Scientist: How does a binder grip a surface where greasy side chains lie among charged ones? It has to cover the former without stranding the latter away from water. The target is the retrotransposon gag domain-containing protein from Smittium simulii, possibly a single domain of it.

Target sequence: MNTEHLGDGTDIDKPEIWIKKFEKLAGMNKWSDQETSDVFEFLMSGRAGEWYSNKAKMVEWTSIKKEFLAQFSA

Starting minibinder: MLEIEIRYRGYTLYFTEDGRARAIDENGNEIEMPAVDLIRDMLSKRFRRRGGRISRESARSIYRFILANFYERVRARQQ

The two are predicted to dock like this:
């Protein structure tokens, strides 16, 4: 049996596209900034998860989004 | 059947395409339950401290989001 170890948003070829899809999800669910950040944390794995663990003191979604794109869009 | 791994707050979570999931804690204790229920349980502990909790509808949308991103990555690798 093969197990694929995927962060569903963490090994992304196109981080901007992932973020837009995630923000659409958050908008459809009408999550607050904190709820959006909590779900974002849940979805992070792999290299993005380690990065997020180091940034976990940021709770504002706008700040988290900015840092994520700066880190993974290059 | 393929499993999608998510690590969250000391848990290792495996989601399968059949709507089920497994959670393994830091001590190796394992439970299996519907994926939507697992997501709801994992996130509601955080939401509960703020006087709220995640709905089943939101948990279902998160599960579908997890699956959609997995399929996108599989398709990208095959090209």
């Amino acid at each position: 049996m093969n197990t694929e170890h995927l962060g569903d948003g963490t090994d992304i070829d196109k981080p901007e596209i992932w973020i837009k899809k995630f923000e659409k999800l958050a908008g459809m669910n009408k999550w607050s900034d904190q709820e959006t950040s909590d779900v974002f944390e849940f979805l992070m794995s792999g290299r993005a998860g380690e990065w997020y663990s180091n940034k976990a003191k940021m709770v504002e979604w706008t700040s988290i989004k900015k840092e994520f794109l700066a880190q993974f869009s290059a | 059947m393929l499993e999608i791994e998510i690590r969250y707050r000391g848990y290792t979570l495996y989601f399968t395409e059949d709507g089920r999931a497994r959670a393994i804690d830091e001590n190796g204790n394992e439970i299996e339950m519907p994926a939507v229920d697992l997501i709801r349980d994992m996130l509601s502990k955080r939401f509960r401290r703020r006087g709220g909790r995640i709905s089943r509808e939101s948990a279902r949308s998160i599960y579908r989001f997890i699956l959609a991103n997995f399929y996108e990555r599989v398709r990208a690798r095959q090209q």

Colleague: All the structures and outcomes here are computed predictions, with no experimental check.

Scientist: Take R7D/G52S/N69E. Binder R7 grazes target M44 and S45, G52 has no steady partner, and N69 in helix 2 hydrogen-bonds to target K21.

Colleague: It ranks level with the start, which stays. S52 hydrogen-bonds to target E35. E69 gains a salt bridge to target K21 and a hydrogen bond to W18, but repulsion from target D13 may offset them.

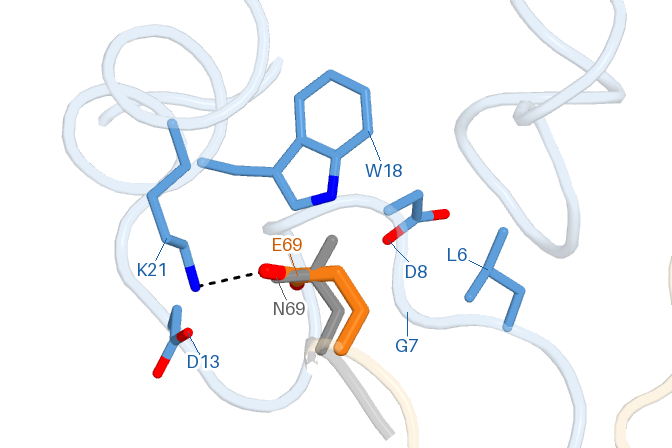
N69E near target D13, W18 and K21, with the old side chain gray, the new one orange and target residues blue. In every panel, a dashed line is a polar contact in that particular model; some don't hold up in repeat predictions, and the text doesn't count them.

Scientist: And E3A/R7Q/R46N? Loop residue E3 contacts target T3 and E4, R7 is peripheral, and R46 in helix 1 pairs with target D38.

Colleague: The ranking hardly moves. A3 bonds to the target through its backbone, which needs no particular side chain. N46 gives up the salt bridge, suggesting that it is dispensable.

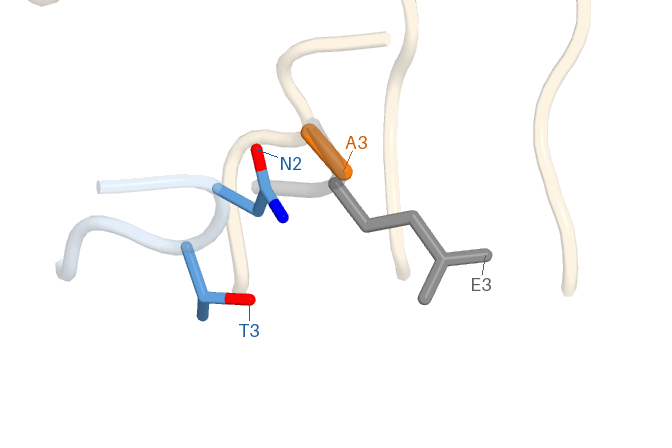
E3A beside target N2 and T3.

Scientist: What about I62L/F70I/R73M in helix 2? I62 rests against target W31, V39 and F42, F70 against target L6, and R73 against target D11.

Colleague: That mutant ranks worse. The binder shifts, with L62 trading target W31 for L43, and I70 and M73 meeting target W18. The new seating may fit less well, though no single substitution can be blamed.

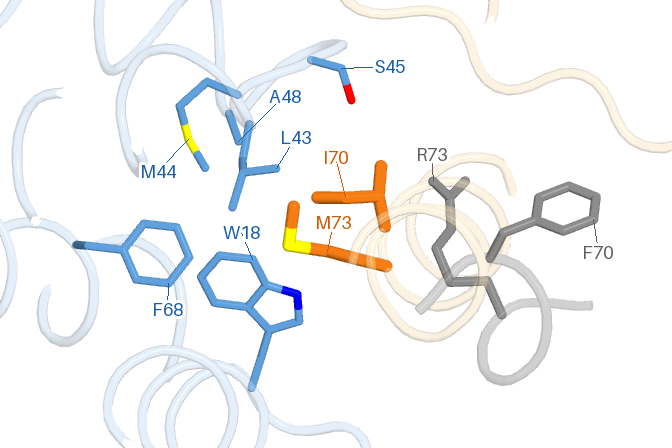
R73M and F70I near target W18 and L43, with the old binder laid onto the new pose.

Scientist: How does M1S/I6L/R73K fare? M1 brushes the target's first residues, I6 in strand 1 contacts target F42, and R73 lies against target D11.

Colleague: It scores above the start and becomes the best design so far. S1 makes backbone hydrogen bonds with target N2 and E4, and binder L6 keeps the F42 contact. K73 adds a salt bridge to target D8 and a hydrogen bond to the T10 backbone. Lysine plausibly suits this acidic loop, but its effect is not isolated.

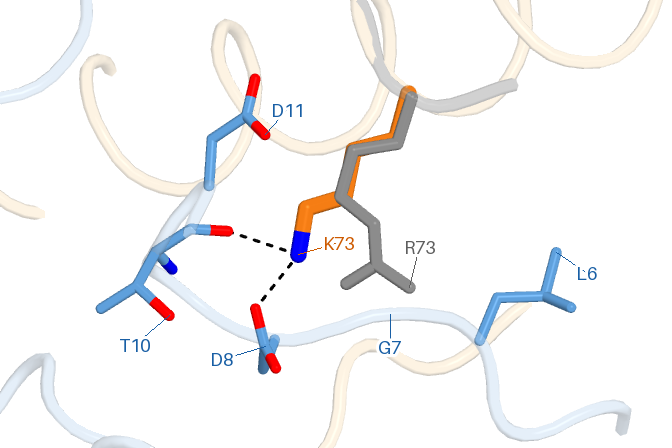
R73K with target D8, T10 and D11.

Scientist: From there, R7M/L43A/F47M? R7 skims target M44. In helix 1, binder L43 touches target V39 and F42, and F47 touches target E35 and V39.

Colleague: By the model, it is about as likely to bind, and is not kept. A43 still reaches target F42, and M47 lies along target E35 and D38, so nonpolar replacements seem adequate here.

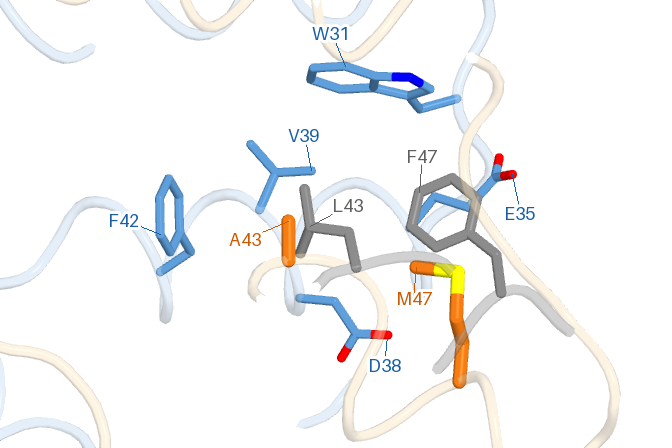
F47M and L43A facing target E35, D38, V39 and F42.

Scientist: Consider E3D/I39M/F65M. E3 contacts target T3 and E4, and I39 in helix 1 meets target F42. F65 in helix 2 sits among target W18, K21, F22, L25 and L43.

Colleague: This scores below the best design so far. M39 retains its contact, but D3 loses the backbone bond and M65 misses target K21 and L43. Methionine probably fills that hollow less completely than a ring.

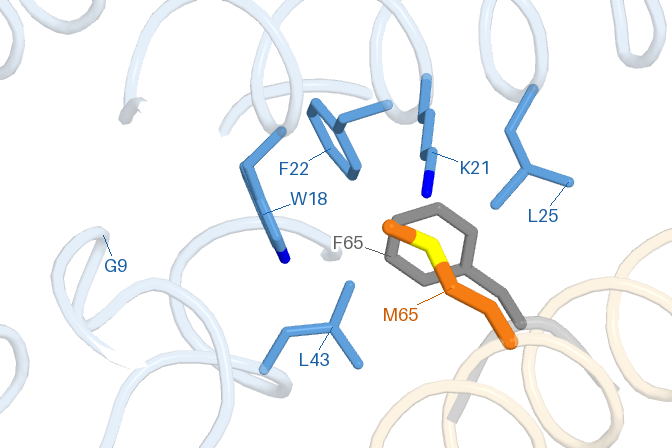
F65M among target W18, K21, F22, L25 and L43.

Scientist: What of R7H/R50L/I66V? R7 is at the edge, loop residue R50 touches target Q34 and pairs with D38, and I66 in helix 2 meets target L43.

Colleague: There is no real change in rank. L50 keeps target Q34 without the salt bridge, and V66 only grazes target L43. Neither weakened interaction appears essential.

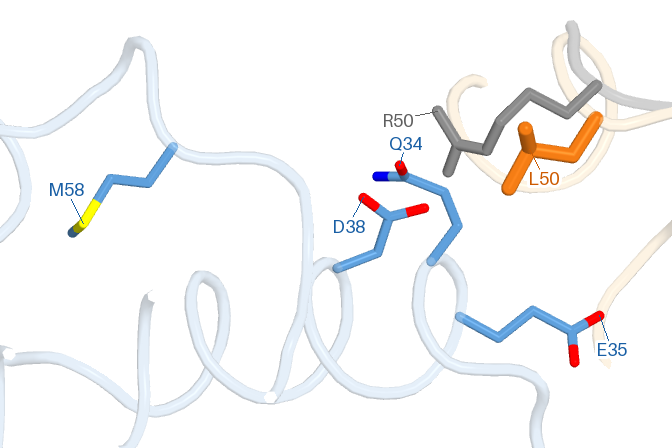
R50L near target Q34, E35 and D38.

Scientist: And S1M/Y8L/I66W? S1 bonds to the target's backbone, Y8 in strand 1 covers target E41 and F42, and I66 touches target L43.

Colleague: It ranks far worse. L8 loses target E41, and W66 reaches target F42 while binder L6, L13 and F15 come off it. The bulky tryptophan may pry the strands away, although losing the tyrosine ring could also matter.

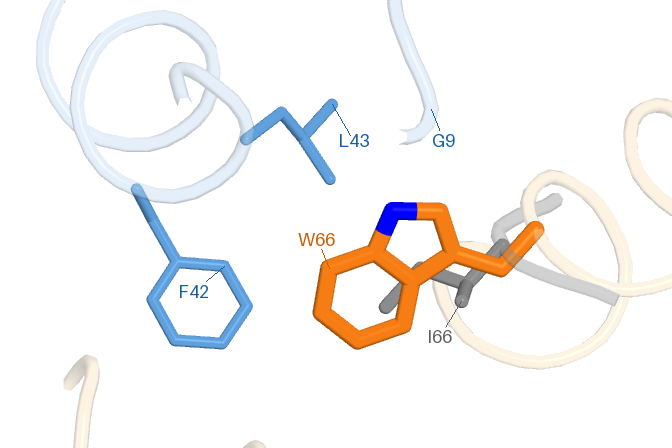
I66W beside target F42 and L43.

Scientist: What happens with E5M/Y8R/F65E? E5 lightly touches target loops, Y8 lies on target E41 and F42, and F65 occupies the hollow by target F22.

Colleague: The model finds it far less likely to bind and cannot place it reliably, so there are no contacts to read. Putting charges against nonpolar surfaces is a likely cause.

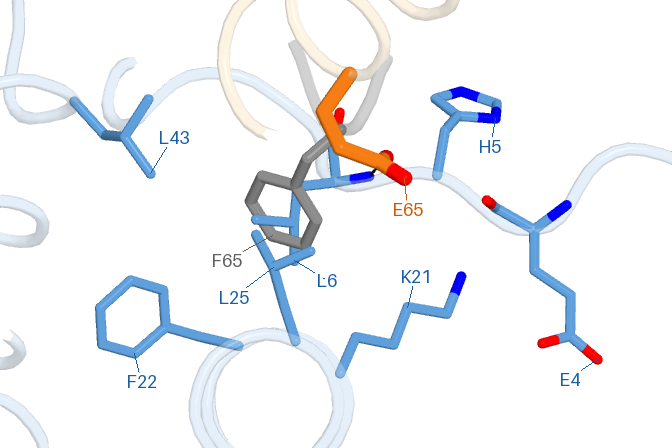
F65E with target K21, F22, L25 and L43.

Scientist: How about L13F/R50K/F65S? L13 in strand 2 contacts target F42, R50 contacts target Q34 and D38, and F65 is in its hollow.

Colleague: It scores far below the best design so far, and the binder moves. F13 only skims target F42, K50 has no steady partner, and S65 just reaches target L25. Serine presumably leaves the hollow unfilled.

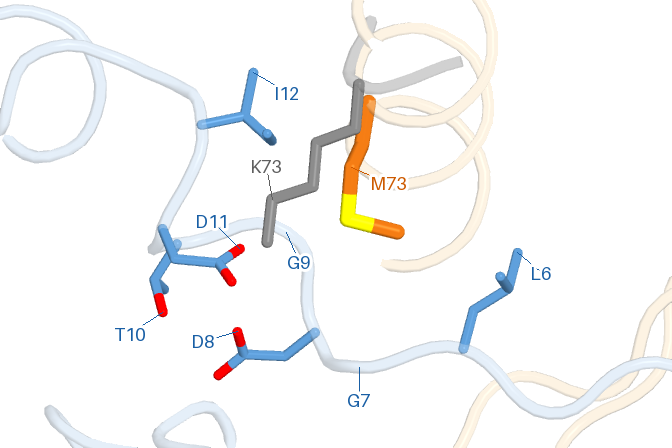
F65S among target W18, F22, L25 and L43.

Scientist: And R22K/R50K/I62L? R22 in strand 3 brushes target M1, R50 pairs with target D38, and I62 meets target W31, V39 and F42.

Colleague: The rank is essentially unchanged. K50 keeps target Q34, and L62 contacts target V39, F42 and L43. Both look tolerable, which points toward their companion substitutions in the earlier declines.

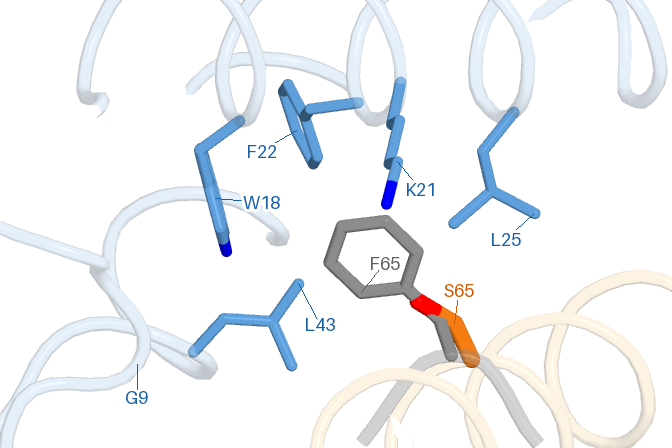
I62L with target W31, V39, F42 and L43.

Scientist: What does Y8F/M42Y/F47M do? Y8 and helix 1 residue M42 both touch target F42, while F47 touches target E35 and V39.

Colleague: It scores on a par with the best design so far. Y42 makes only slight contact, but F8 still covers target E41 and F42, suggesting that the hydroxyl at position 8 is unnecessary.

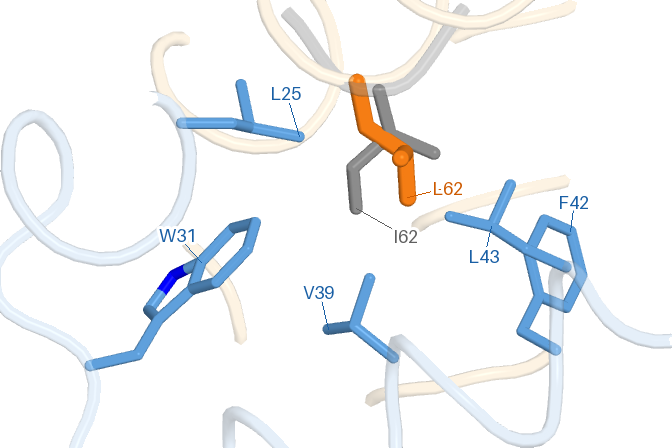
F47M near target E35, D38 and V39.

Scientist: And L2N/I4M/F47M? Loop residue L2 lies against target E4 and L6, I4 has no steady partner, and F47 again meets target E35 and V39.

Colleague: This one ranks better and becomes the best design so far. Binder N2 and M4 hardly engage the target, M47 lies along target E35 and D38, and binder S58 gains a hydrogen bond to target W31. Those last two features also appear in mutants that rank level, so the contacts do not explain the gain.

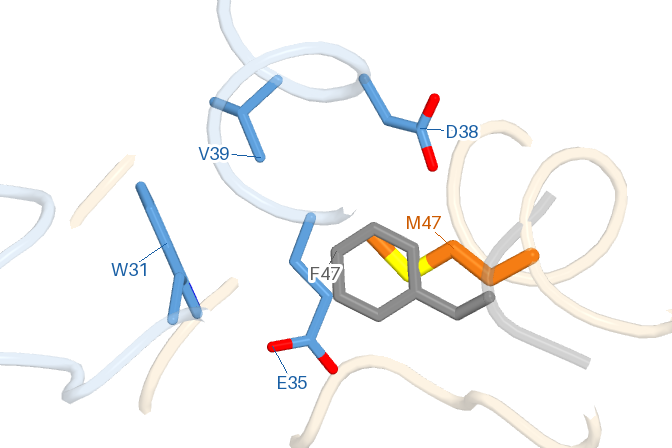
F47M alongside target W31, E35, D38 and V39.

Scientist: Does that make it the basis for further substitutions?

Colleague: Yes, all three are carried forward.

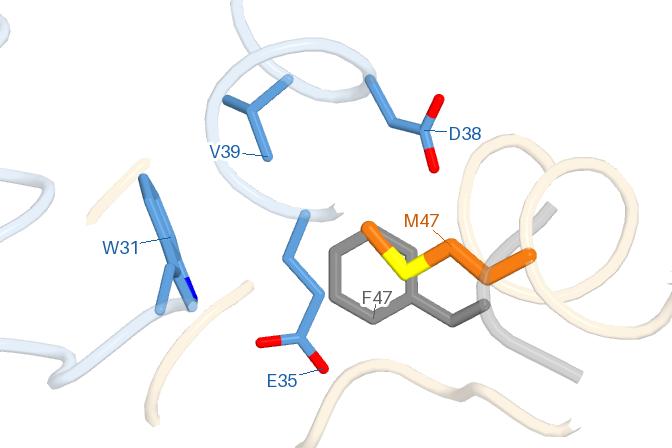
F47M in the L2N/I4M/F47M mutant, with target W31, E35, D38 and V39.

Scientist: Then N2A/L6F/L43R? Binder N2 grazes target N2, binder L6 contacts target F42 and L43, and binder L43 contacts target V39 and F42.

Colleague: It is far less likely to bind, by the model. F6 loses target F42, and R43 finds no steady partner. Since alanine is tolerated at binder position 43, arginine's charge or bulk may be at fault, as may the larger ring at 6.

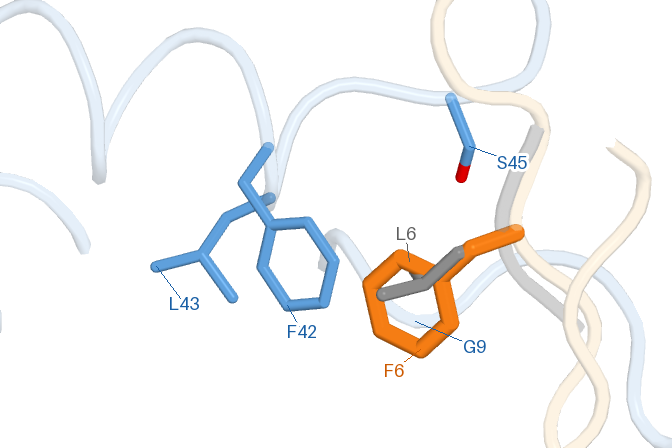
L6F beside target F42 and L43.

Scientist: What about E5R/R7D/G52S? In strand 1, E5 and R7 both brush target S45, while G52 has no steady contact.

Colleague: It ranks about the same. R5 makes backbone bonds with target E4 and L6, D7 bonds to target H5 and S45, and S52 to target E35. These bonds may merely replace ones made with water.

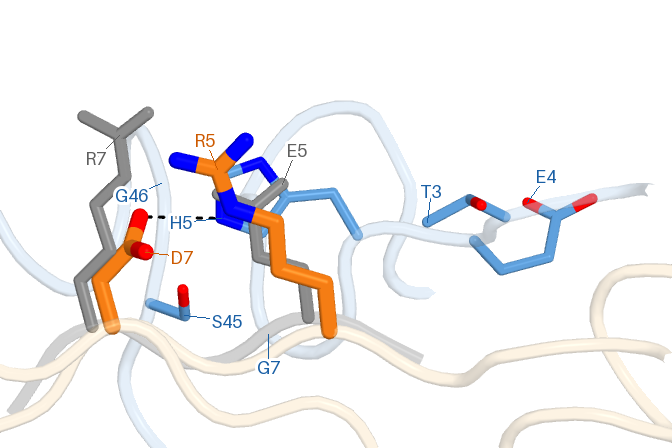
E5R and R7D with target E4, H5 and S45.

Scientist: And E5Y/I62F/N69S? E5 skims target S45, I62 rests on target W31 and V39, and N69 bonds to target K21.

Colleague: That mutant ranks far worse. Y5 gains contacts along target T3 to H5, but F62 leaves target W31 and S69 loses target K21. Binder L6 also comes off target F42, and I66 off target L43, so the ring at 62 may crowd the core.

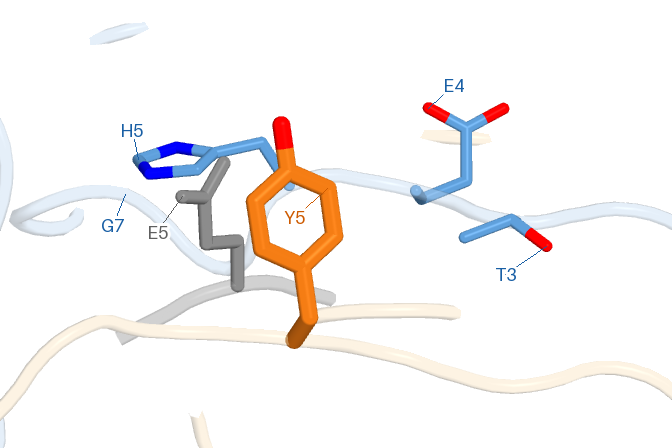
E5Y beside target T3, E4 and H5.

Scientist: How does E5R/G52S/F70L compare? E5 grazes target S45, G52 lacks a partner, and F70 touches target L6.

Colleague: It scores level with the best design so far. L70 keeps target L6, so a ring seems optional there. S52 again bonds to target E35 without evident benefit.

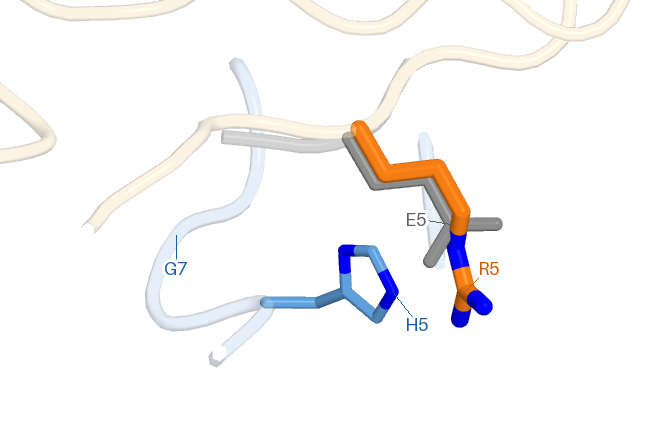
E5R near target H5 and G7.

Scientist: Which design is best overall?

Colleague: The one combining M1S/I6L/R73K with L2N/I4M/F47M. It ranks far better than the start, and its predicted interface is confident.

Final sequence: SNEMELRYRGYTLYFTEDGRARAIDENGNEIEMPAVDLIRDMLSKRMRRRGGRISRESARSIYRFILANFYEKVRARQQ

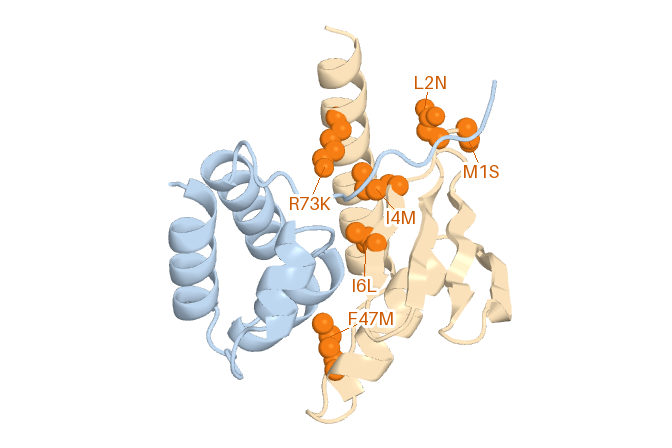
The final complex, with the target pale blue, the binder pale orange and side chains that differ from the start as orange spheres.

Scientist: So what does this target want from a binder?

Colleague: The predictions favor a closely fitted nonpolar core, though grouped substitutions make each preference an inference. Binder positions 6, 8, 13, 15, 39, 42 and 43 surround target F42, with an aromatic ring favored at 8 and aliphatic side chains at 6 and 43. On helix 2, they favor phenylalanine at 65 for the hollow by target W18, F22 and L25, isoleucine or leucine at 62, and isoleucine or valine at 66.

Around that core, binder S58 and S61 bond to target N29, N69 to target K21, and R9, R46 and R50 pair with target E41 or D38. The charges at 46, 50 and 73 appear replaceable, and extra hydrogen bonds at the rim bring little predicted benefit. The things to avoid are shrinking F65, putting charge into the core, and forcing large rings into positions 6, 13, 62 or 66.